Biochemist: The target is the hemerythrin HHE cation binding domain protein from Anaerotruncus colihominis.

Target sequence: MVIFSWEPKLELGIELLDRQHRELIKAINAFFISYKCRDDIQKVSECLDFLNHYTLYHFQAEEAFQVRYDYPLYRDHQAKHNYLGTQLKFHSTALEASRFAPEKMDDFHKYLQTWILEHLLEDDLKFAEFVKEAGMQHALKDE

Starting minibinder: MIDIEELDEEFEEFIEEMMEKFGEYFDLESLRKDYRILVREFGGNSSLLRFLFRFFREFRRRR

Folding the sequences together gives this model.
């Protein structure tokens, strides 16, 4: 089952951010698809490991640009990333320890739904609007 | 200071691993585009590029 679909309302209009958000959604879906197929628990664990690493990569990349461009809400944004990262680690540890028990999978799914709605659609949108208002979109494009 | 040529090599090995493990799930050209932007904007002297170097190495396949 595809848990999260890319939809136009997720587009922020900043090429780098939109690409990373698409890859985040793909990583999330790869994890849940690997679990649903249950052919190989090692594969499920590898998908989770990639999701964790890619999430931290996205946070680090976004924060680096926020610092570089003096984003006024950088500290608030970083605090949200720290909270989300802590929760991601908590859920990932519980998933591995329980060998992906259905209860823990449900908890993780709810966490990811909240994360998408609250972070990608609100916090990252604020940063995207700042980038556009400052005329810095070109620094975030592949050219 | 990170040597950009060494970082490029780690990135290419990471891409090969991604293709092998996850090629059916990901757009690997997107990862290349992001990598090019990050190296262009931050060069070899940033905590982000040190993070990327560790990230690519740690994700690389283990036996």
């Amino acid at each position: 089952m595809v848990i999260f679909s890319w939809e136009p309302k997720l587009e922020l209009g900043i090429e780098l951010l939109d690409r990373q958000h698409r890859e985040l959604i793909k990583a999330i879906n790869a994890f849940f698809i690997s679990y649903k197929c249950r052919d190989d628990i090692q594969k499920v664990s590898e998908c989770l490991d990639f999701l964790n690493h890619y999430t931290l990569y996205h946070f680090q990349a976004e924060e680096a640009f926020q610092v570089r461009y003096d984003y006024p809400l950088y500290r608030d944004h970083q605090a949200k990333h720290n909270y989300l990262g802590t929760q991601l680690k908590f859920h990932s540890t519980a998933l591995e320890a329980s060998r992906f028990a259905p209860e823990k999978m449900d908890d993780f799914h709810k966490y990811l739904q909240t994360w998408i709605l609250e972070h990608l659609l609100e916090d990252d949108l604020k940063f995207a609007e700042f980038v556009k208002e400052a005329g810095m979109q070109h620094a975030l494009k592949d050219e | 200071m990170i040597d950009i040529e060494e970082l490029d090599e780690e990135f290419e090995e990471f891409i090969e691993e991604m293709m092998e493990k996850f090629g059916e799930y990901f757009d690997l050209e997107s990862l290349r585009k992001d990598y090019r932007i990050l190296v262009r904007e931050f060069g070899g002297n940033s905590s982000l590029l040190r993070f990327l170097f560790r990230f690519f190495r740690e994700f690389r396949r283990r036996r």

All structures and effects on binding here are computed, not measured.

The first mutant combines p.Asp34Met and p.Glu41Gly. In binder helix 2, Asp34 and Glu41 form salt bridges with target Arg19 and Arg68, respectively. Would this mutant improve on our starting baseline?

Structural biologist: No, it is a large predicted setback. No reliable pose emerges, possibly because both charge pairs are removed.

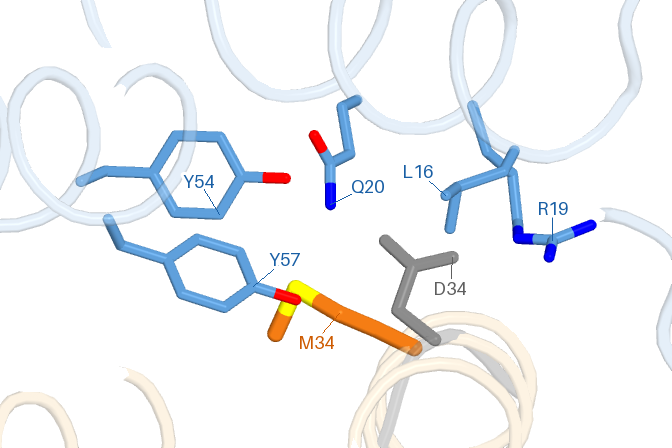
p.Asp34Met overlaid on the earlier pose near target Leu16 and Arg19, with the old side chain gray, the new orange and target residues blue. Here and below, any dashes link polar atoms that lie close in one sampled model; the text goes by what most predictions agree on, which may be fewer bonds.

Biochemist: In binder helix 1, Phe14 grazes target Phe50, while Phe22 contacts target Glu46, Cys47 and Phe50. What do p.Phe14Arg and p.Phe22His do to binding?

Structural biologist: Nothing notable; predicted binding holds steady, and the baseline stays. Neither new residue keeps a stable contact, suggesting both phenylalanines are dispensable here.

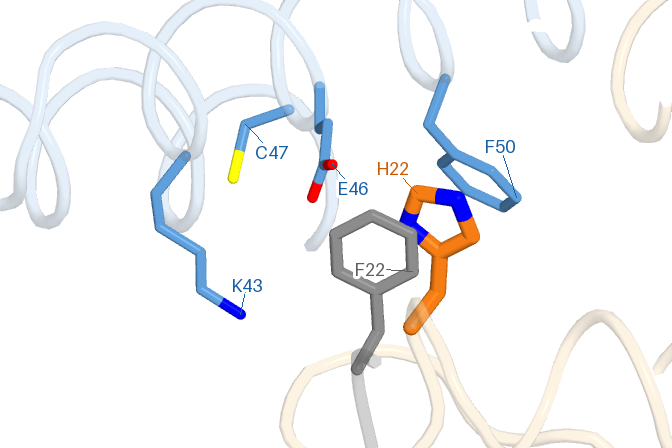
p.Phe22His beside target Glu46, Cys47 and Phe50.

Biochemist: Binder Leu31 brushes target Tyr54, and binder Asp34 meets target Leu16 and Arg19. Tell me whether p.Leu31Phe with p.Asp34Tyr gains or loses affinity.

Structural biologist: It loses much of its predicted affinity. The binder cannot be placed confidently; two bulky rings may crowd the site while sacrificing the salt bridge.

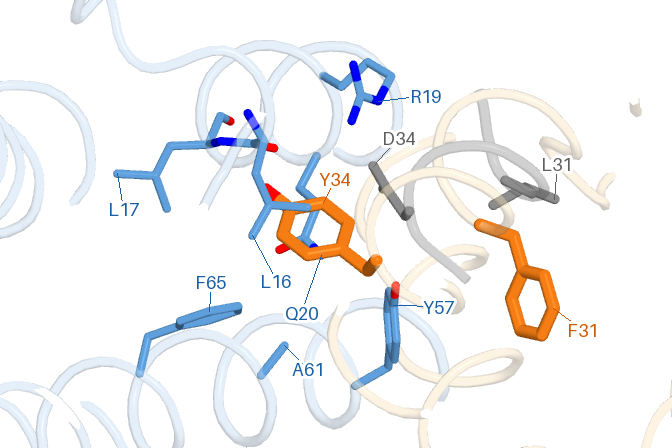
p.Leu31Phe and p.Asp34Tyr overlaid on the earlier pose near target Leu16, Arg19 and Tyr57.

Biochemist: Binder Ser30 touches target Arg19 and Glu23; Phe51, in binder helix 3, lies against target Leu56, Tyr57 and Gln60. Do p.Ser30Gly and p.Phe51Thr impair binding?

Structural biologist: No, modelled binding is left intact, and the baseline stands. The glycine backbone hydrogen-bonds to target Arg19, while threonine only skims Gln60. Either the ring matters little or the changes offset each other.

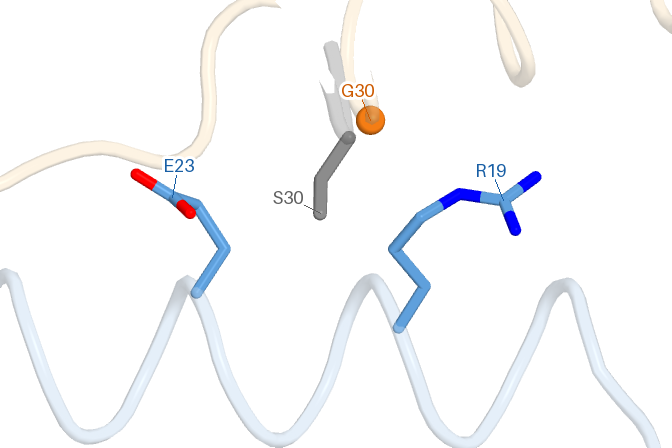
p.Ser30Gly beside target Arg19 and Glu23.

Biochemist: Binder Asp34 pairs with target Arg19, and binder Leu38 nestles against target Tyr57, Ala61 and Phe65. Would adopting p.Asp34His and p.Leu38Ile improve our hit?

Structural biologist: No, the prediction is a major setback. There is no trustworthy pose to inspect, though losing the negative charge is a plausible cause.

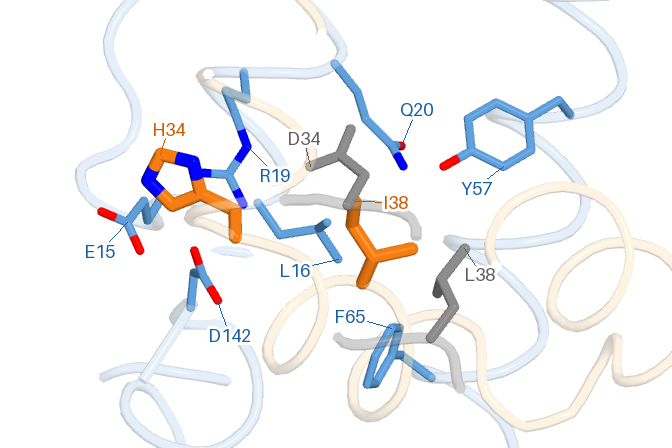
p.Asp34His and p.Leu38Ile overlaid on the earlier pose near target Arg19, Tyr57 and Phe65.

Biochemist: Binder Ile37 rests on the target's tail at Lys141 and Asp142; binder Glu41 engages target Phe65 and Arg68. What do p.Ile37Arg and p.Glu41Val do?

Structural biologist: They weaken predicted binding. Arginine hydrogen-bonds to the target backbone at Ala139 and Lys141. Valine still touches target Phe65 and Arg68 but cannot form the salt bridge, which may outweigh that gain.

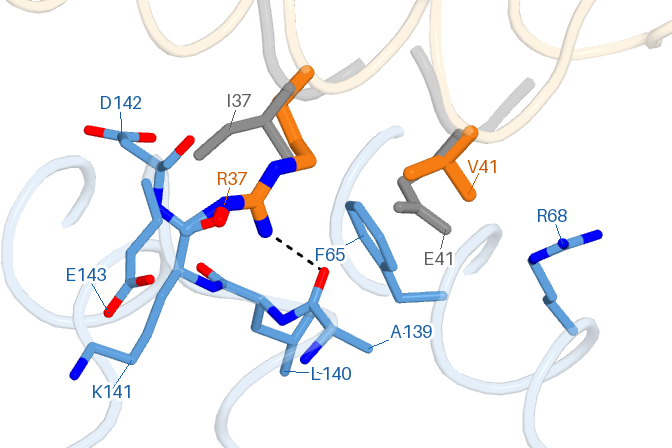
p.Ile37Arg and p.Glu41Val among target Phe65, Arg68, Ala139 and Lys141.

Biochemist: Tyr25, ending binder helix 1, contacts target Ala30 and Lys43; Phe26, in the following loop, contacts target Ala27 and Phe50. Does p.Tyr25Leu with p.Phe26Tyr gain or lose affinity?

Structural biologist: It gains predicted affinity and becomes the baseline. Leucine makes only glancing contacts, while the new tyrosine keeps the old ring's partners and adds target Ala30. Binder Asp34 also gains a hydrogen bond to target Tyr57. The loop may sit better, but neither substitution can be credited alone.

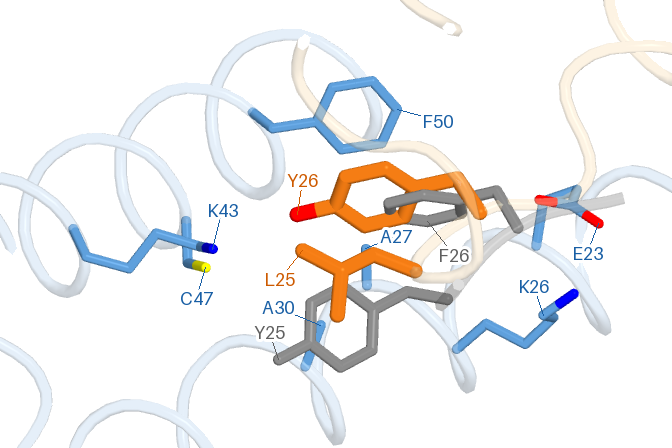
p.Tyr25Leu and p.Phe26Tyr near target Ala27, Ala30, Lys43 and Phe50.

Biochemist: Binder Ser30 now hydrogen-bonds to target Arg19, and binder Lys33 touches target Arg19 and Asp142. Do p.Ser30Gly and p.Lys33Glu impair binding?

Structural biologist: Yes, computed binding is impaired. Both residues still contact target Arg19, but glutamate loses Asp142. Since the glycine is tolerated earlier, repulsion between the two acids is the likelier cause.

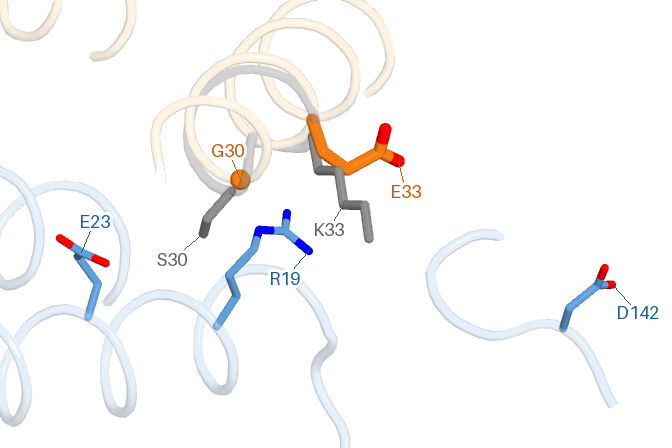
p.Ser30Gly and p.Lys33Glu near target Arg19, Glu23 and Asp142.

Biochemist: Besides its salt bridge, binder Asp34 now hydrogen-bonds to target Gln20 and Tyr57. The binder's terminal Arg63 grazes target Gln42 and Glu46. Would p.Asp34Gln with p.Arg63Lys improve on the baseline?

Structural biologist: No, a large setback is predicted. Glutamine keeps target Leu16 and hydrogen-bonds to Tyr54 but loses the aspartate's polar links; lysine has no lasting contact. A neutral amide seems a poor substitute for the charge.

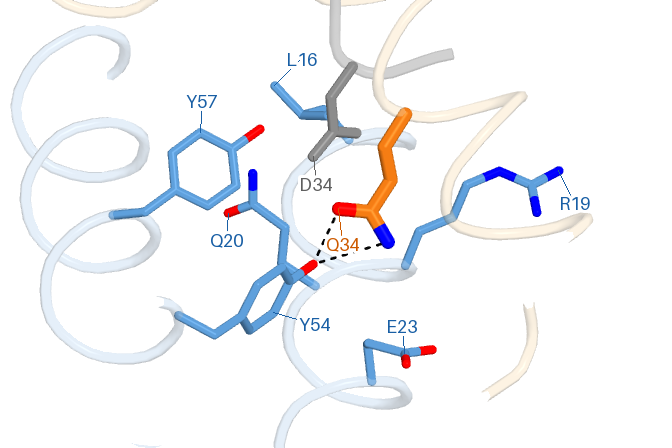
p.Asp34Gln among target Arg19, Gln20, Tyr54 and Tyr57.

Biochemist: Binder Lys33 and Asp34 both contact target Arg19, with the lysine also reaching Asp142. What do p.Lys33Thr and p.Asp34Leu do to binding?

Structural biologist: They sharply weaken predicted binding, leaving no dependable pose. Leucine roughly matches aspartate's shape, so the missing polar chemistry may be responsible, though the lysine is lost too.

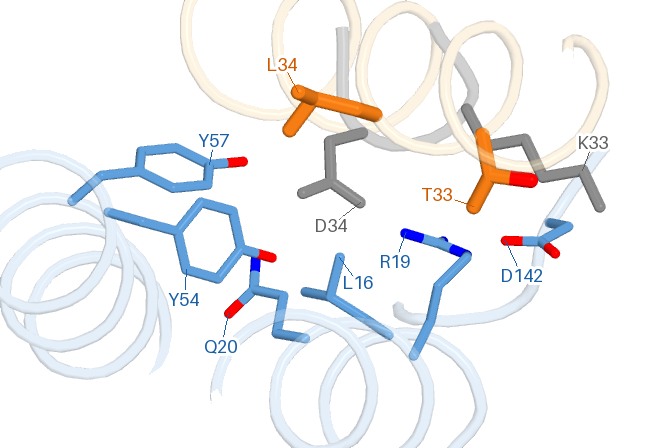
p.Lys33Thr and p.Asp34Leu overlaid on the earlier pose near target Arg19, Tyr57 and Asp142.

Biochemist: Binder Lys21 has no consistent partner in this baseline, while binder Ser30 meets target Arg19 and Glu23. Tell me whether p.Lys21Arg with p.Ser30Gly gains or loses affinity.

Structural biologist: It gains greatly in predicted affinity and becomes the baseline. Arginine forms a salt bridge with target Asp49, while glycine just brushes Arg19. The other mutants carrying this glycine show no gain, which points to arginine's longer reach without isolating it.

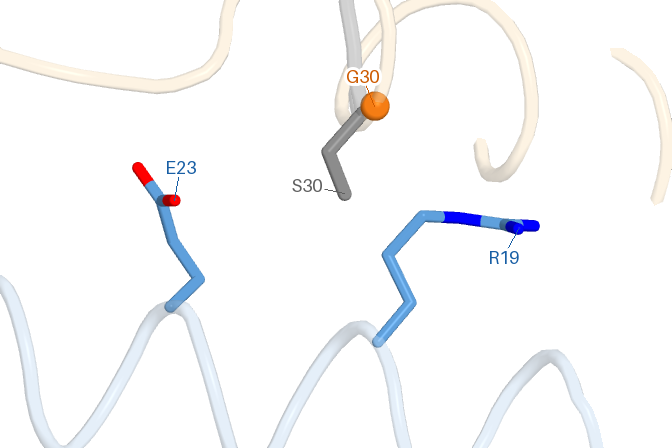
p.Ser30Gly near target Arg19 and Glu23.

Biochemist: Binder Tyr26 now spans target Glu23, Lys26, Ala27, Ala30 and Phe50. Binder Asp27 has a backbone hydrogen bond with that glutamate, despite their like charges. Do p.Tyr26Met and p.Asp27Tyr impair binding?

Structural biologist: Yes, modelled binding is severely impaired. Methionine retains only target Phe50, although the new tyrosine contacts target Glu23 and Lys26. Those contacts probably cannot replace the broad aromatic coverage from binder position 26.

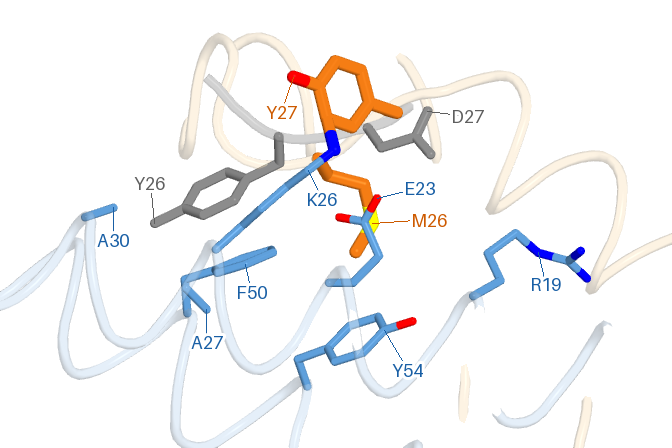
p.Tyr26Met and p.Asp27Tyr near target Glu23, Lys26 and Phe50.

Biochemist: Binder Asp34 still pairs with target Arg19, and binder Tyr35 lightly touches target Tyr57. Would switching to p.Asp34Glu and p.Tyr35Met improve our hit?

Structural biologist: No, it is a large computed setback. Methionine settles against target Tyr57, and glutamate hydrogen-bonds to target Tyr54 and Tyr57 but misses Arg19. Charge alone seems insufficient: the extra methylene may misplace the carboxylate.

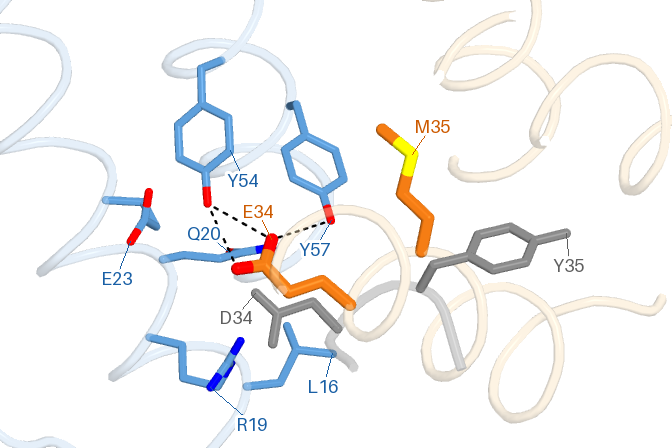
p.Asp34Glu and p.Tyr35Met near target Arg19, Tyr54 and Tyr57.

Biochemist: Binder Ile37 sits against target Leu16, Leu140 and Lys141; Phe59, in binder helix 3, meets target Phe50 and His53. What do p.Ile37Gln and p.Phe59Met do?

Structural biologist: They greatly weaken predicted binding. Methionine keeps both partners. Glutamine hydrogen-bonds to target Arg19 and the Leu140 backbone, but binder Arg40 loses its hydrogen bonds to the target's tail. That suggests position 37 prefers a hydrophobic residue.

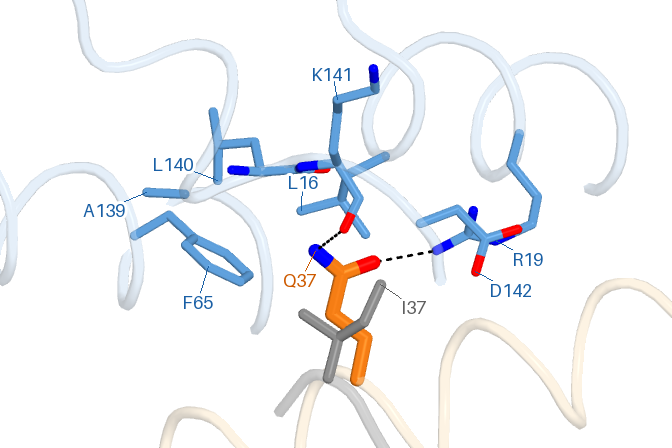
p.Ile37Gln among target Leu16, Arg19, Leu140 and Lys141.

Biochemist: Binder Leu25 touches target Ala30, and binder Lys33 now forms a salt bridge with target Asp142. Does p.Leu25Tyr with p.Lys33Glu gain or lose affinity?

Structural biologist: It loses heavily in predicted affinity. Tyrosine reaches target Ile33, Ser34 and Lys43, while glutamate keeps only Arg19. The broken salt bridge is a likely contributor, though the tyrosine may share the blame.

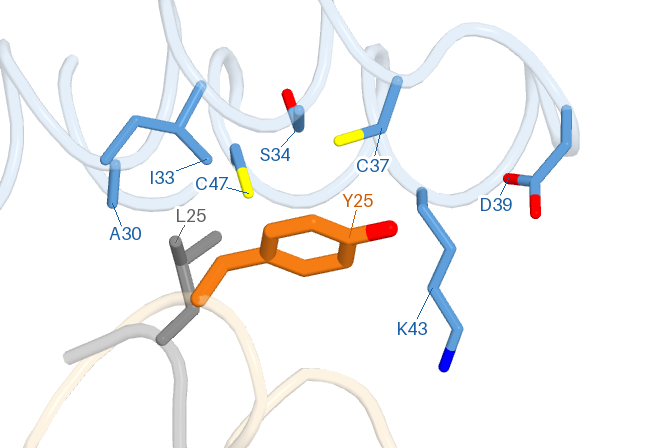
p.Leu25Tyr, with the old binder overlaid on the new pose, near target Ala30, Ile33, Ser34 and Lys43.

Biochemist: Binder Asp27 remains beside target Glu23, and binder Leu52 rests on target Tyr57. Do p.Asp27Arg and p.Leu52Trp impair binding?

Structural biologist: Yes, predicted binding suffers badly. Arginine loses the backbone hydrogen bond and meets another like charge, target Lys26. Tryptophan shifts onto target Gln60 and Ala61. Repulsion, bulk or both could be responsible.

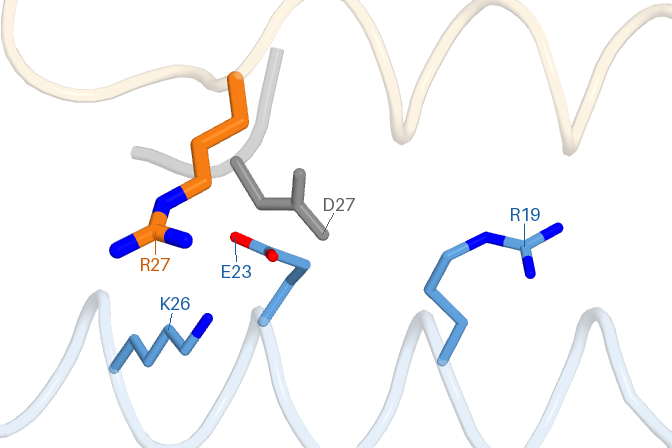
p.Asp27Arg near target Arg19, Glu23 and Lys26.

Biochemist: In binder helix 3, Leu48 contacts target Gln60 and Ala64, while Phe59 contacts target Phe50 and His53. Would p.Leu48Val with p.Phe59Met improve on the baseline?

Structural biologist: Yes, it is a predicted improvement, and both are kept. Valine sits on target Ala61 and Ala64, methionine on Asp49 and Phe50, and binder Arg21 gains a salt bridge with target Glu46. Slimmer side chains may let the helix settle, though their separate effects are unresolved.

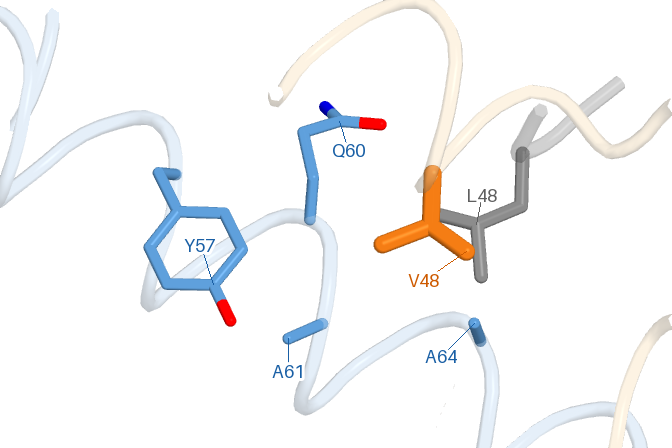
p.Leu48Val beside target Gln60, Ala61 and Ala64.

Biochemist: Which design is best overall?

Structural biologist: That last mutant, predicted to bind far better than the start, with a confidently modelled interface. It carries p.Lys21Arg, p.Tyr25Leu, p.Phe26Tyr, p.Ser30Gly, p.Leu48Val and p.Phe59Met.

Final sequence: MIDIEELDEEFEEFIEEMMERFGELYDLEGLRKDYRILVREFGGNSSVLRFLFRFFREMRRRR

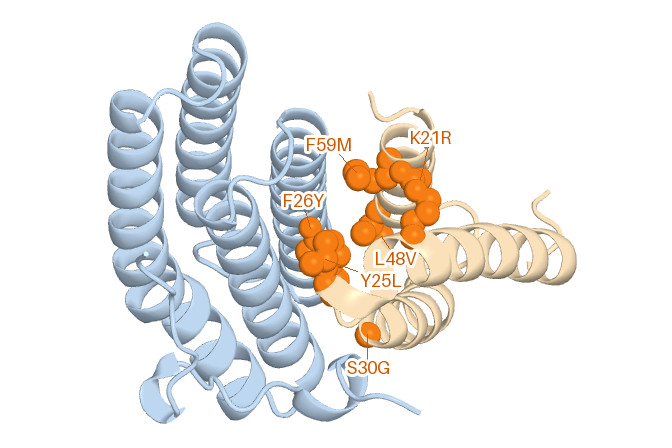
The final complex, with the target pale blue, the binder pale orange and side chains that differ from the start as orange spheres.

Biochemist: What does this target want from a binder?

Structural biologist: The predictions most consistently favor binder Asp34, facing target Arg19, Gln20 and Tyr57. Every mutant replacing it fares far worse, although each carries a second substitution. Along the same binder helix, they favor Lys33 opposite target Asp142, Glu41 opposite target Arg68, and hydrophobic Ile37 and Leu38 against target Phe65.

Elsewhere on the binder, they favor Arg21 near target Glu46 and Asp49, Leu25 paired with an aromatic Tyr26 covering target Ala27, Ala30 and Phe50, and modest hydrophobic residues at 48 and 59. Glycine is accommodated at 30. They argue against an acid at 33, polar residues at 37, removing the acid at 41, and combining Arg27 with Trp52.